The target was a clan AA aspartic protease from a Bacteroidales bacterium, possibly a single domain of the full protein. The site spanned helices, strands and loops, mixing hydrophobic side chains with polar and charged ones.

Target sequence: MIVKIPFQIIELESQSYHIVVDGKVDGIKLAFIIDTGASRTIIDKCYAEKLEKLPFGTETPMATGLSAEQIPVELYNISLLKLKDVPFKDVQVLTADLNPINEVYSKITGKKIGGLIGCDFLMKNIKTIDFKGKCLKVSKEK

The starting binder was a nanobody: QVQLVETGGGLVQPGGSLRLSCTASGFIFDIYFMTWYRQAPGKQRELVAVIYGSLGITNYTDSVRGRFTISRDNTKNMVYLQMNSLKPEDTAVYYCNVLGGSSWGQGTQVTVSS

Computed backbone of the complex, before any changes:
């Protein structure tokens, strides 16, 4: 079964188009940018307070390229991530301060961005990005 | 480990231009906010510009908005700062980093004087 997750296309500057999906992290509403150019999914660190923190930098330093002492990046588990009403369980995310993005985004669009969905999530969970239909397509079984 | 190398500084007259370059290695470049900071003599290091990933989302401190442009090339792990209409108050050592990073390069000196 194919489930459709509708998204918005937002133009930030001339021909600078971003895909945005409203969603929830453990019941808290936020918006996500879909970023096919990013290898990892990120959530604003302000949403991470109640999330399960995971070990980071202990196994694959080259994959992260960083120690915790040099860059303020932490890994968390989201028990339930929703994109629109479509649930995804146990989504691993890195954290970052998204205030610099939001200073621009809020002034132009009125939206506050709470996360950036990268290729780690997209490759695992998303079948199709349909630009004409303005939706993500997900295969759901059972 | 993280390594950051800044180049392209120099002496320039008011109204002139410079392009700074930053080579970054030792991390997952495409997911980080890359930044330029500057530190004038006797002052604290201050944020100048920030750019996120491949999306090209940028922000600037007000004193440089419209004059400076941050950009990046993910295939080369490079960050750039194009500085136009330079003013004497832009004189500083310029550093690149990841946002919130504690590992610093040596920086590159920019001097704007007549």
């Amino acid at each position: 079964m194919i489930v459709k997750i509708p998204f918005q296309i937002i133009e930030l500057e001339s021909q600078s188009y971003h895909i945005v999906v409203d969603g929830k992290v453990d019941g808290i509403k936020l918006a996500f940018i879909i970023d096919t150019g990013a290898s990892r999914t990120i959530i604003d660190k302000c949403y991470a307070e109640k999330l399960e923190k995971l070990p980071f930098g202990t196994e694959t330093p080259m994959a992260t390229g960083l120690s915790a002492e040099q860059i303020p990046v932490e890994l968390y588990n989201i028990s339930l991530l929703k994109l629109k009403d479509v649930p995804f369980k146990d989504v691993q995310v890195l954290t970052a301060d998204l205030n610099p993005i939001n200073e621009v985004y809020s002034k132009i669009t009125g939206k506050k961005i709470g996360g950036l969905i990268g290729c780690d999530f997209l490759m695992k969970n998303i079948k199709t990005i349909d630009f004409k239909g303005k939706c993500l397509k997900v295969s759901k079984e059972k | 480990q993280v390594q950051l190398v800044e180049t392209g500084g120099g002496l320039v007259q008011p109204g002139g231009s410079l392009r700074l370059s930053c080579t970054a290695s030792g991390f997952i470049f495409d997911i980080y906010f890359m930044t330029w900071y500057r530190q004038a003599p006797g002052k604290q290091r201050e944020l100048v510009a920030v750019i996120y990933g491949s999306l090209g989302i940028t922000n600037y401190t007000d004193s440089v908005r419209g004059r400076f442009t941050i950009s990046r090339d993910n295939t080369k792990n490079m960050v750039y700062l194009q500085m136009n209409s330079l003013k004497p108050e832009d004189t500083a050592v310029y550093y690149c980093n990841v946002l919130g990073g504690s590992s610093w390069g040596q920086g590159t000196q920019v001097t704007v004087s007549s």

Residues are numbered sequentially along each chain, not by an antibody scheme. All structures and shifts in binding were computed, not measured.

## Trial 1: positions 58 and 103

With isoleucine in place of Thr58 and glutamine in place of Ser103, the nanobody came out behind the starting design in the prediction. Thr58 had grazed target Val104, and Ser103 had rested against target Gln70. The variant could not be placed reliably, leaving the cause unclear.

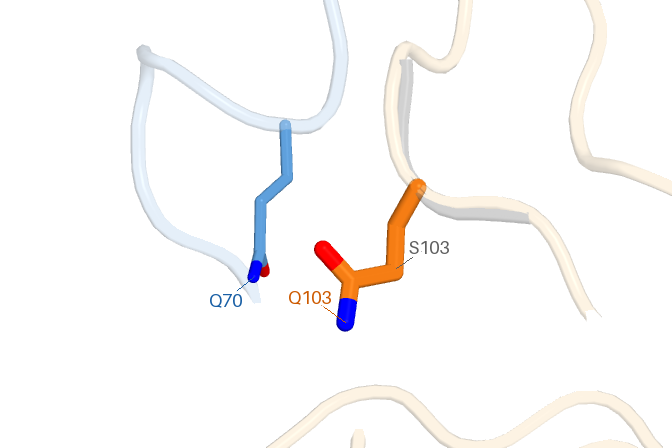
Glutamine (orange) in place of Ser103 (gray) near target Gln70 (blue), overlaid on the earlier pose. The close-ups each come from a single predicted structure, whose polar contacts are dashed; a bond that most other predictions lack is treated as absent in the text.

## Trial 2: positions 55 and 59

Glutamine in place of Leu55 and leucine in place of Asn59 made a far better predicted binder, which became the running best. In CDR2, Asn59 had hydrogen-bonded to target Glu103 and the Pro100 backbone; Leu59 instead packed against target Ile101 and Tyr105. Position 55 gave up its contacts with target His18, Ile33 and Asp35, and the nanobody shifted. Covering the hydrophobic helix face plausibly outweighed those losses, though neither change was tested alone.

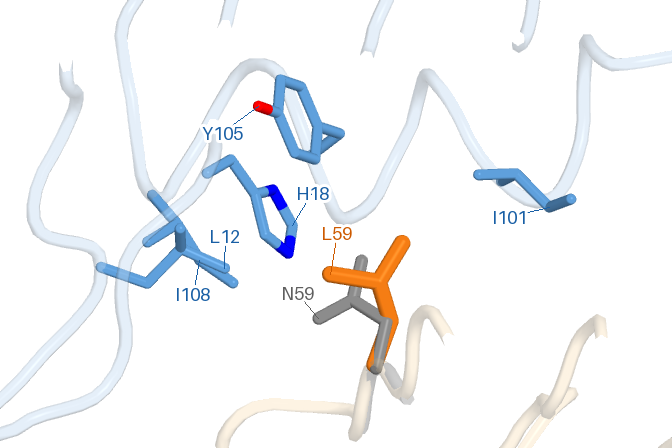
Leucine in place of Asn59 near target Ile101 and Tyr105, with the old binder overlaid on the new pose.

## Trial 3: positions 53 and 59

Serine in place of Gly53 and asparagine in place of Leu59 left the modelled interaction much weaker. Ser53 gained a hydrogen bond to target Asp35, while Asn59 exchanged target Ile101 and Tyr105 for Val104 and the Pro100 backbone. The new polar contacts apparently could not replace the lost hydrophobic packing.

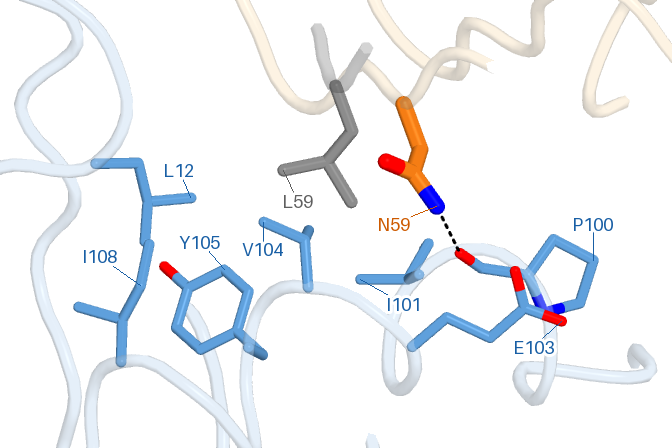
Asparagine in place of Leu59 near target Pro100, Ile101, Val104 and Tyr105.

## Trial 4: position 52

Aspartate in place of Tyr52 came out far behind in the prediction. The tyrosine had lain against target Ala38, Ile42 and Leu116 and hydrogen-bonded to the Arg40 backbone. No dependable pose emerged, perhaps because a short, charged side chain suited this largely nonpolar spot poorly.

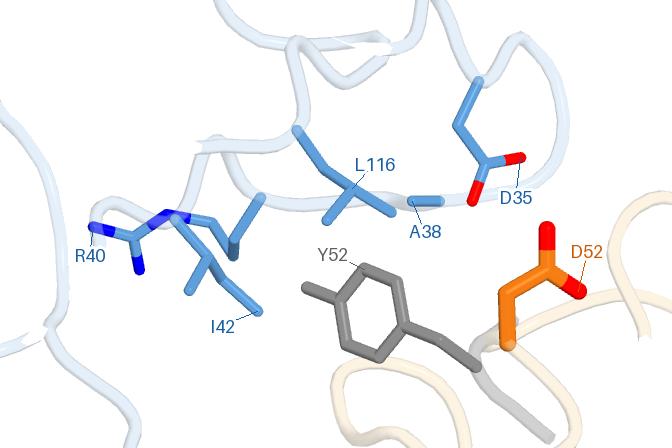
Aspartate in place of Tyr52 near target Ala38, Arg40, Ile42 and Leu116.

## Trial 5: positions 59 and 101

Aspartate in place of Leu59, with serine in place of Gly101, gave a much poorer predicted binder. Its placement was uncertain. Gly101 had only brushed target Gln70, so putting a charge where leucine had met target Ile101 and Tyr105 seemed the likelier cause.

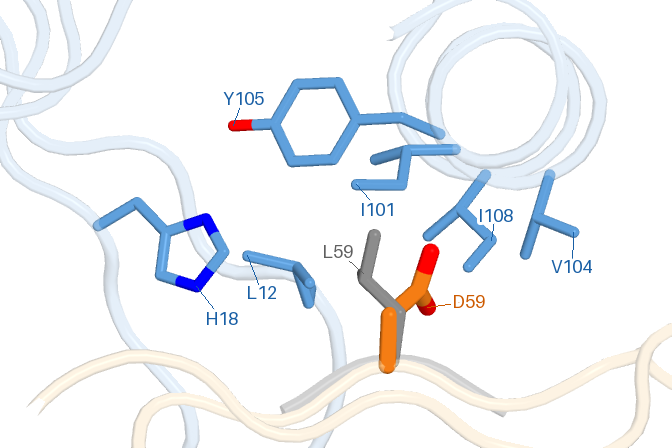
Aspartate in place of Leu59 near target Ile101 and Tyr105, overlaid on the earlier pose.

## Trial 6: positions 28 and 59

With threonine in place of Ile28 and asparagine in place of Leu59, the modelled interaction got far weaker. Ile28 had touched target Ala63, and the variant had no trustworthy pose. The two effects were inseparable, but removing Leu59 again accompanied a large loss.

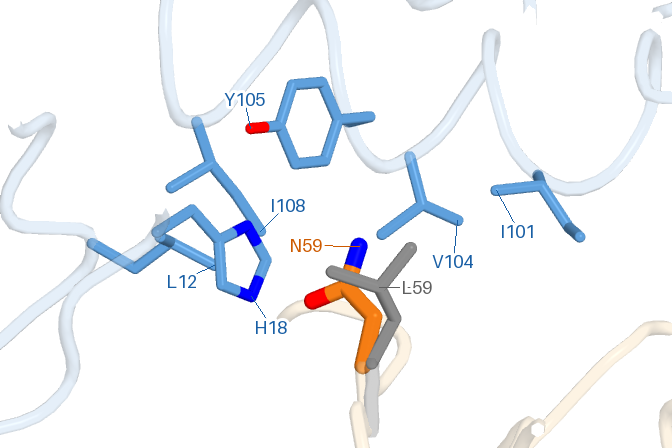
Asparagine in place of Leu59 near target Ile101 and Tyr105, overlaid on the earlier pose.

## Trial 7: positions 28 and 57

Threonine in place of Ile28 and serine in place of Ile57 produced a poorer predicted binder. Thr28 lost touch with target Ala63. Ile57 had packed against target His18, Ile33, Asp35 and Leu116, whereas serine only hydrogen-bonded to Asp35, probably too little to repay the lost surface.

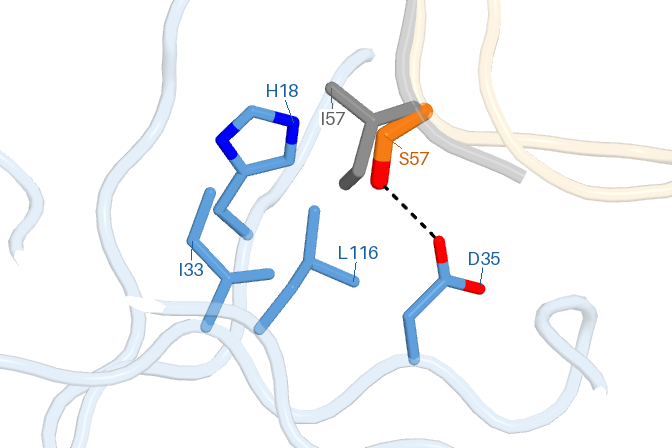
Serine in place of Ile57 near target His18, Ile33, Asp35 and Leu116.

## Trial 8: positions 50 and 52

Glutamate in place of Val50 and lysine in place of Tyr52 fell far behind in the prediction. The old side chains had covered target Ile101, Ile42 and Leu116, and the variant found no convincing pose. Burying charges means stripping away their water, a likely penalty here.

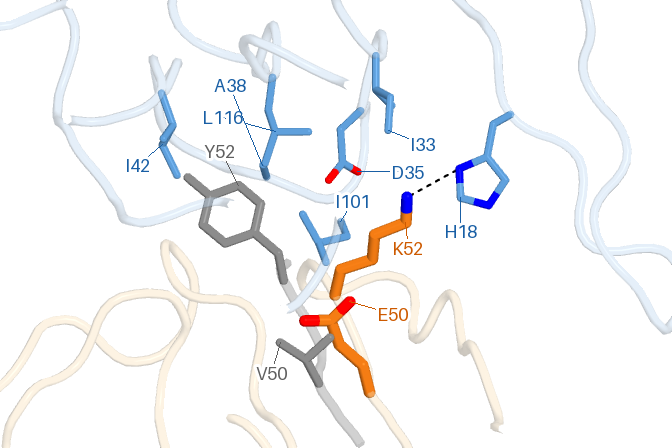
Glutamate in place of Val50 and lysine in place of Tyr52 near target Ile42, Ile101 and Leu116.

## Trial 9: positions 28 and 32

Serine in place of Ile28 and asparagine in place of Tyr32 weakened the modelled interaction. Tyr32 had leaned on target Leu66, Ile71 and Val73; asparagine scarcely reached Val73, and Ser28 merely skimmed the target. These smaller, polar CDR1 residues presumably left hydrophobic surface uncovered.

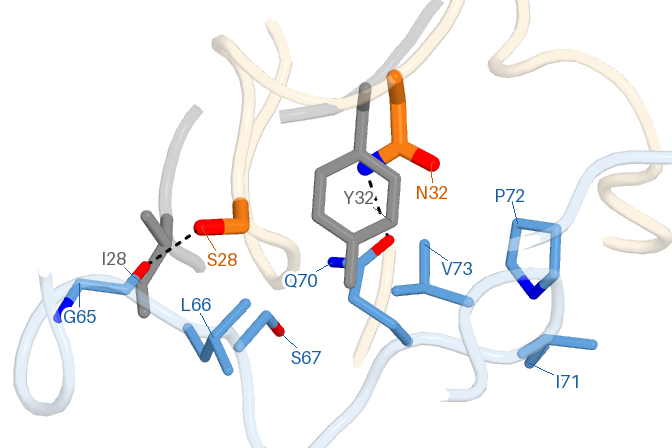
Serine in place of Ile28 and asparagine in place of Tyr32 near target Leu66, Ile71 and Val73.

## Trial 10: positions 30 and 32

The variant with threonine in place of Asp30 and leucine in place of Tyr32 was a far poorer predicted binder. Thr30 made no lasting contact, and Leu32 kept only target Ile71. The nanobody moved, separating its Ile31 from target Arg40 and Leu94, so the cost may have spread beyond the changed residues.

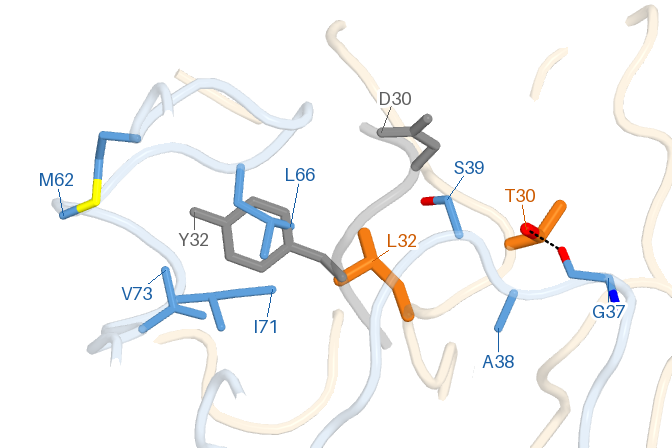
Threonine in place of Asp30 and leucine in place of Tyr32 near target Ser39, Ile71 and Val73.

## Trial 11: position 54

Threonine in place of Ser54 came out about level in the prediction and was not kept. Both formed a backbone-to-backbone hydrogen bond with target Gly37, which probably explained why the side chain mattered little.

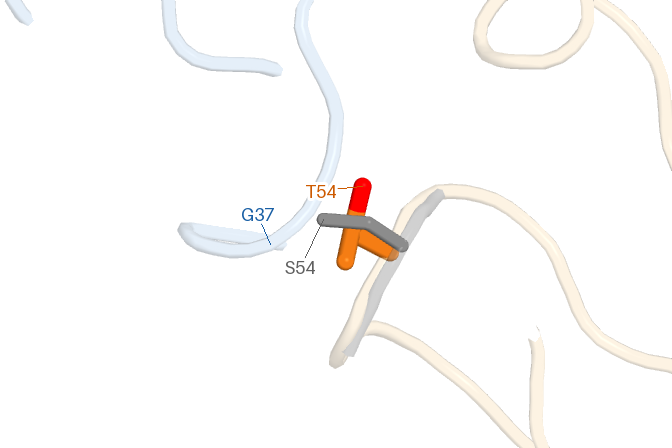
Threonine in place of Ser54 near target Gly37.

## Trial 12: positions 28, 30 and 98

Leucine in place of Ile28, with tryptophan in place of both Asp30 and Val98, made the modelled interaction much weaker. Val98 had sat against target Ile71, but Trp98 hardly reached target Pro72, and the other new residues offered little contact. Added bulk may have driven the accompanying shift in pose, which also cost binder Ile31 and Tyr32 contacts.

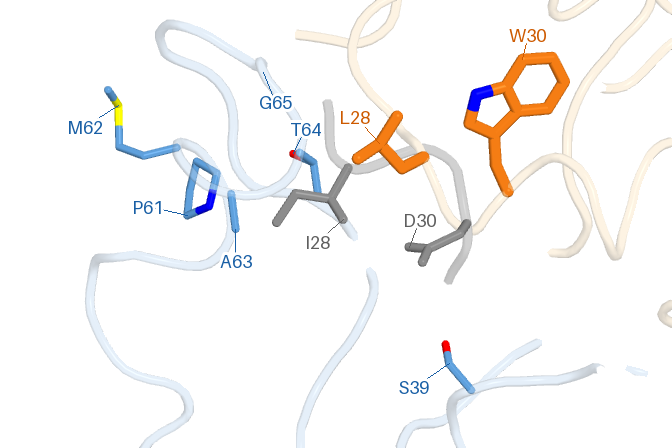
Leucine in place of Ile28 and tryptophan in place of Asp30 near target Ser39, Ala63 and Thr64.

## Trial 13: positions 30, 98 and 101

Asparagine in place of Asp30, phenylalanine in place of Val98 and arginine in place of Gly101 came out far behind in the prediction. Asn30 grazed target Met62, while the other two held no stable contact. The pose moved, and binder Tyr32 left target Ile71. Enlarging Val98 was again a suspect, though not isolated.

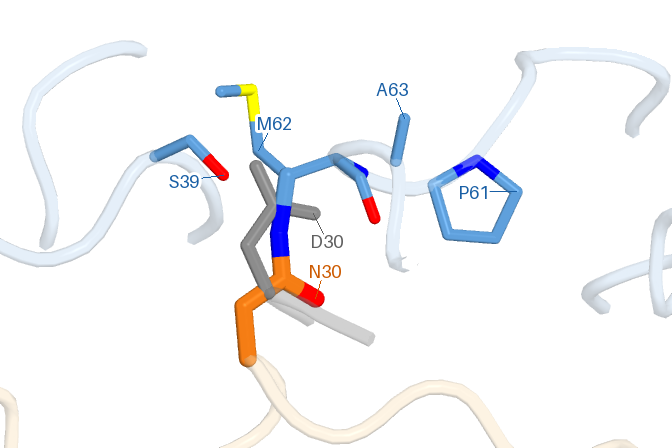
Asparagine in place of Asp30 near target Ser39 and Met62.

## Trial 14: position 33

Proline in place of Phe33 left the modelled interaction about unchanged, and the running best stood. The ring had touched target Ile42, Ala96, Leu98, Ile101 and Leu116; proline retained only Leu116, and binder Tyr52 also lost contacts. Gains elsewhere may have compensated, including binder Phe27 against target Ile71 and a backbone hydrogen bond between binder Asp30 and target Ser39.

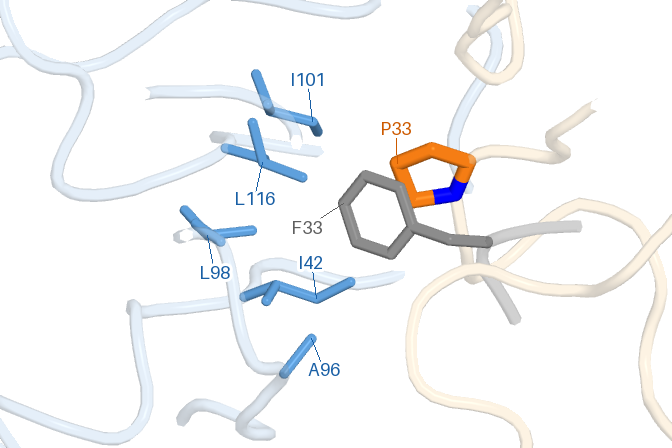
Proline in place of Phe33 near target Ile42, Leu98, Ile101 and Leu116.

## Trial 15: positions 53 and 57

Serine in place of Gly53 and leucine in place of Ile57 came out ahead in the prediction, and both were kept. Glycine had only brushed target Gly37 and Ala38; serine packed against them and hydrogen-bonded to Asp35. Leu57 retained target His18 and Ile33 and reached Tyr105. The pair seemingly satisfied a carboxylate while preserving hydrophobic cover, suggesting that trial 3 had suffered from losing Leu59.

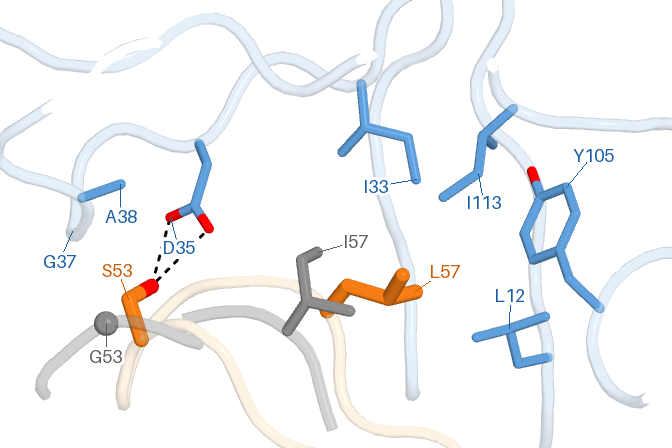
Serine in place of Gly53 and leucine in place of Ile57 near target Ile33, Asp35 and Tyr105.

## Trial 16: position 101

Tyrosine in place of Gly101 strengthened the modelled interaction and joined the running best. Glycine had barely reached target Gln70 and Ile71, whereas the ring settled against Ile71, probably burying more hydrophobic surface. Binder Arg65 also regained a salt bridge to target Glu13, lost in the previous trial.

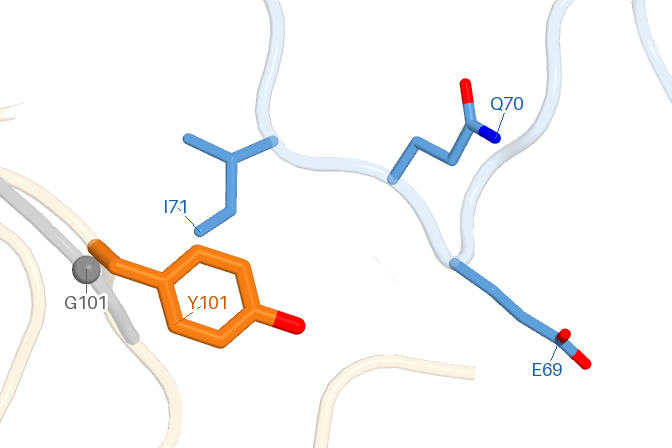
Tyrosine in place of Gly101 near target Gln70 and Ile71.

## Trial 17: positions 32, 50 and 99

Histidine in place of Tyr32, with isoleucine in place of both Val50 and Leu99, gave a better predicted binder and a new running best. Ile50 added target Pro100 to its contact with Ile101, and Ile99 kept both while adding target Asp97. His32 held target Ile71 but lost Val73 and a hydrogen bond. Fuller packing around the helix may have outweighed this, though no single change could be credited.

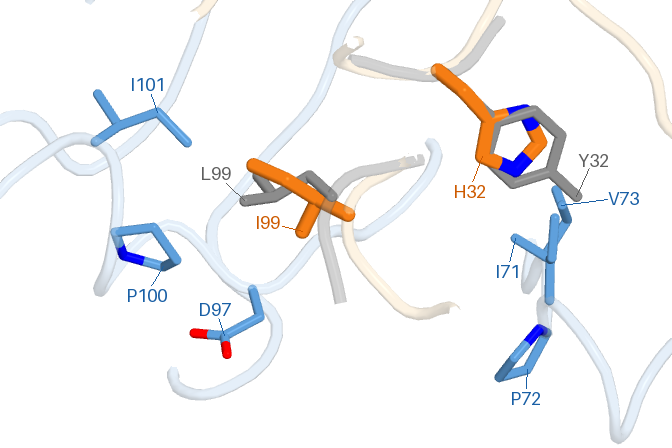
Isoleucine in place of Leu99 and histidine in place of Tyr32 near target Ile71, Asp97, Pro100 and Ile101.

## What the predictions favored

The overall best combined the changes from trials 2, 15, 16 and 17. It was a far better predicted binder than the start, with a confidently modelled interface.

Final sequence: QVQLVETGGGLVQPGGSLRLSCTASGFIFDIHFMTWYRQAPGKQRELVAIIYSSQGLTLYTDSVRGRFTISRDNTKNMVYLQMNSLKPEDTAVYYCNVIGYSSWGQGTQVTVSS

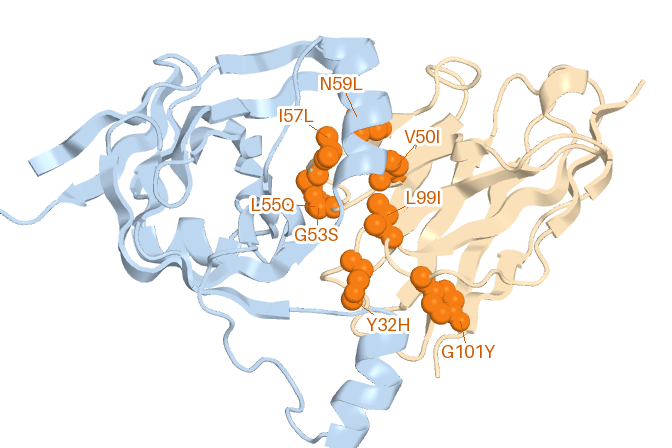
The final complex, with the target pale blue, the binder pale orange and the changed side chains as orange spheres.

The predictions favored aliphatic side chains at binder positions 50, 59 and 99, against the target helix around Ile101, with the clearest support for Leu59. Nearby, they favored tyrosine at 52 and leucine at 57 over target Ile42, Ile33 and Leu116, alongside a small hydrogen-bond donor at 53 for target Asp35. Target Ile71 was best covered by rings at binder positions 32 and 101 and a compact valine at 98. Binder Ile31 and Phe33 also packed broadly, although position 33 tolerated proline.

The choices to avoid, mostly inferred from combined changes, were charges at 50, 52 or 59, small polar residues at 32, 57 or 59, leucine at 32, and bulky rings at 98.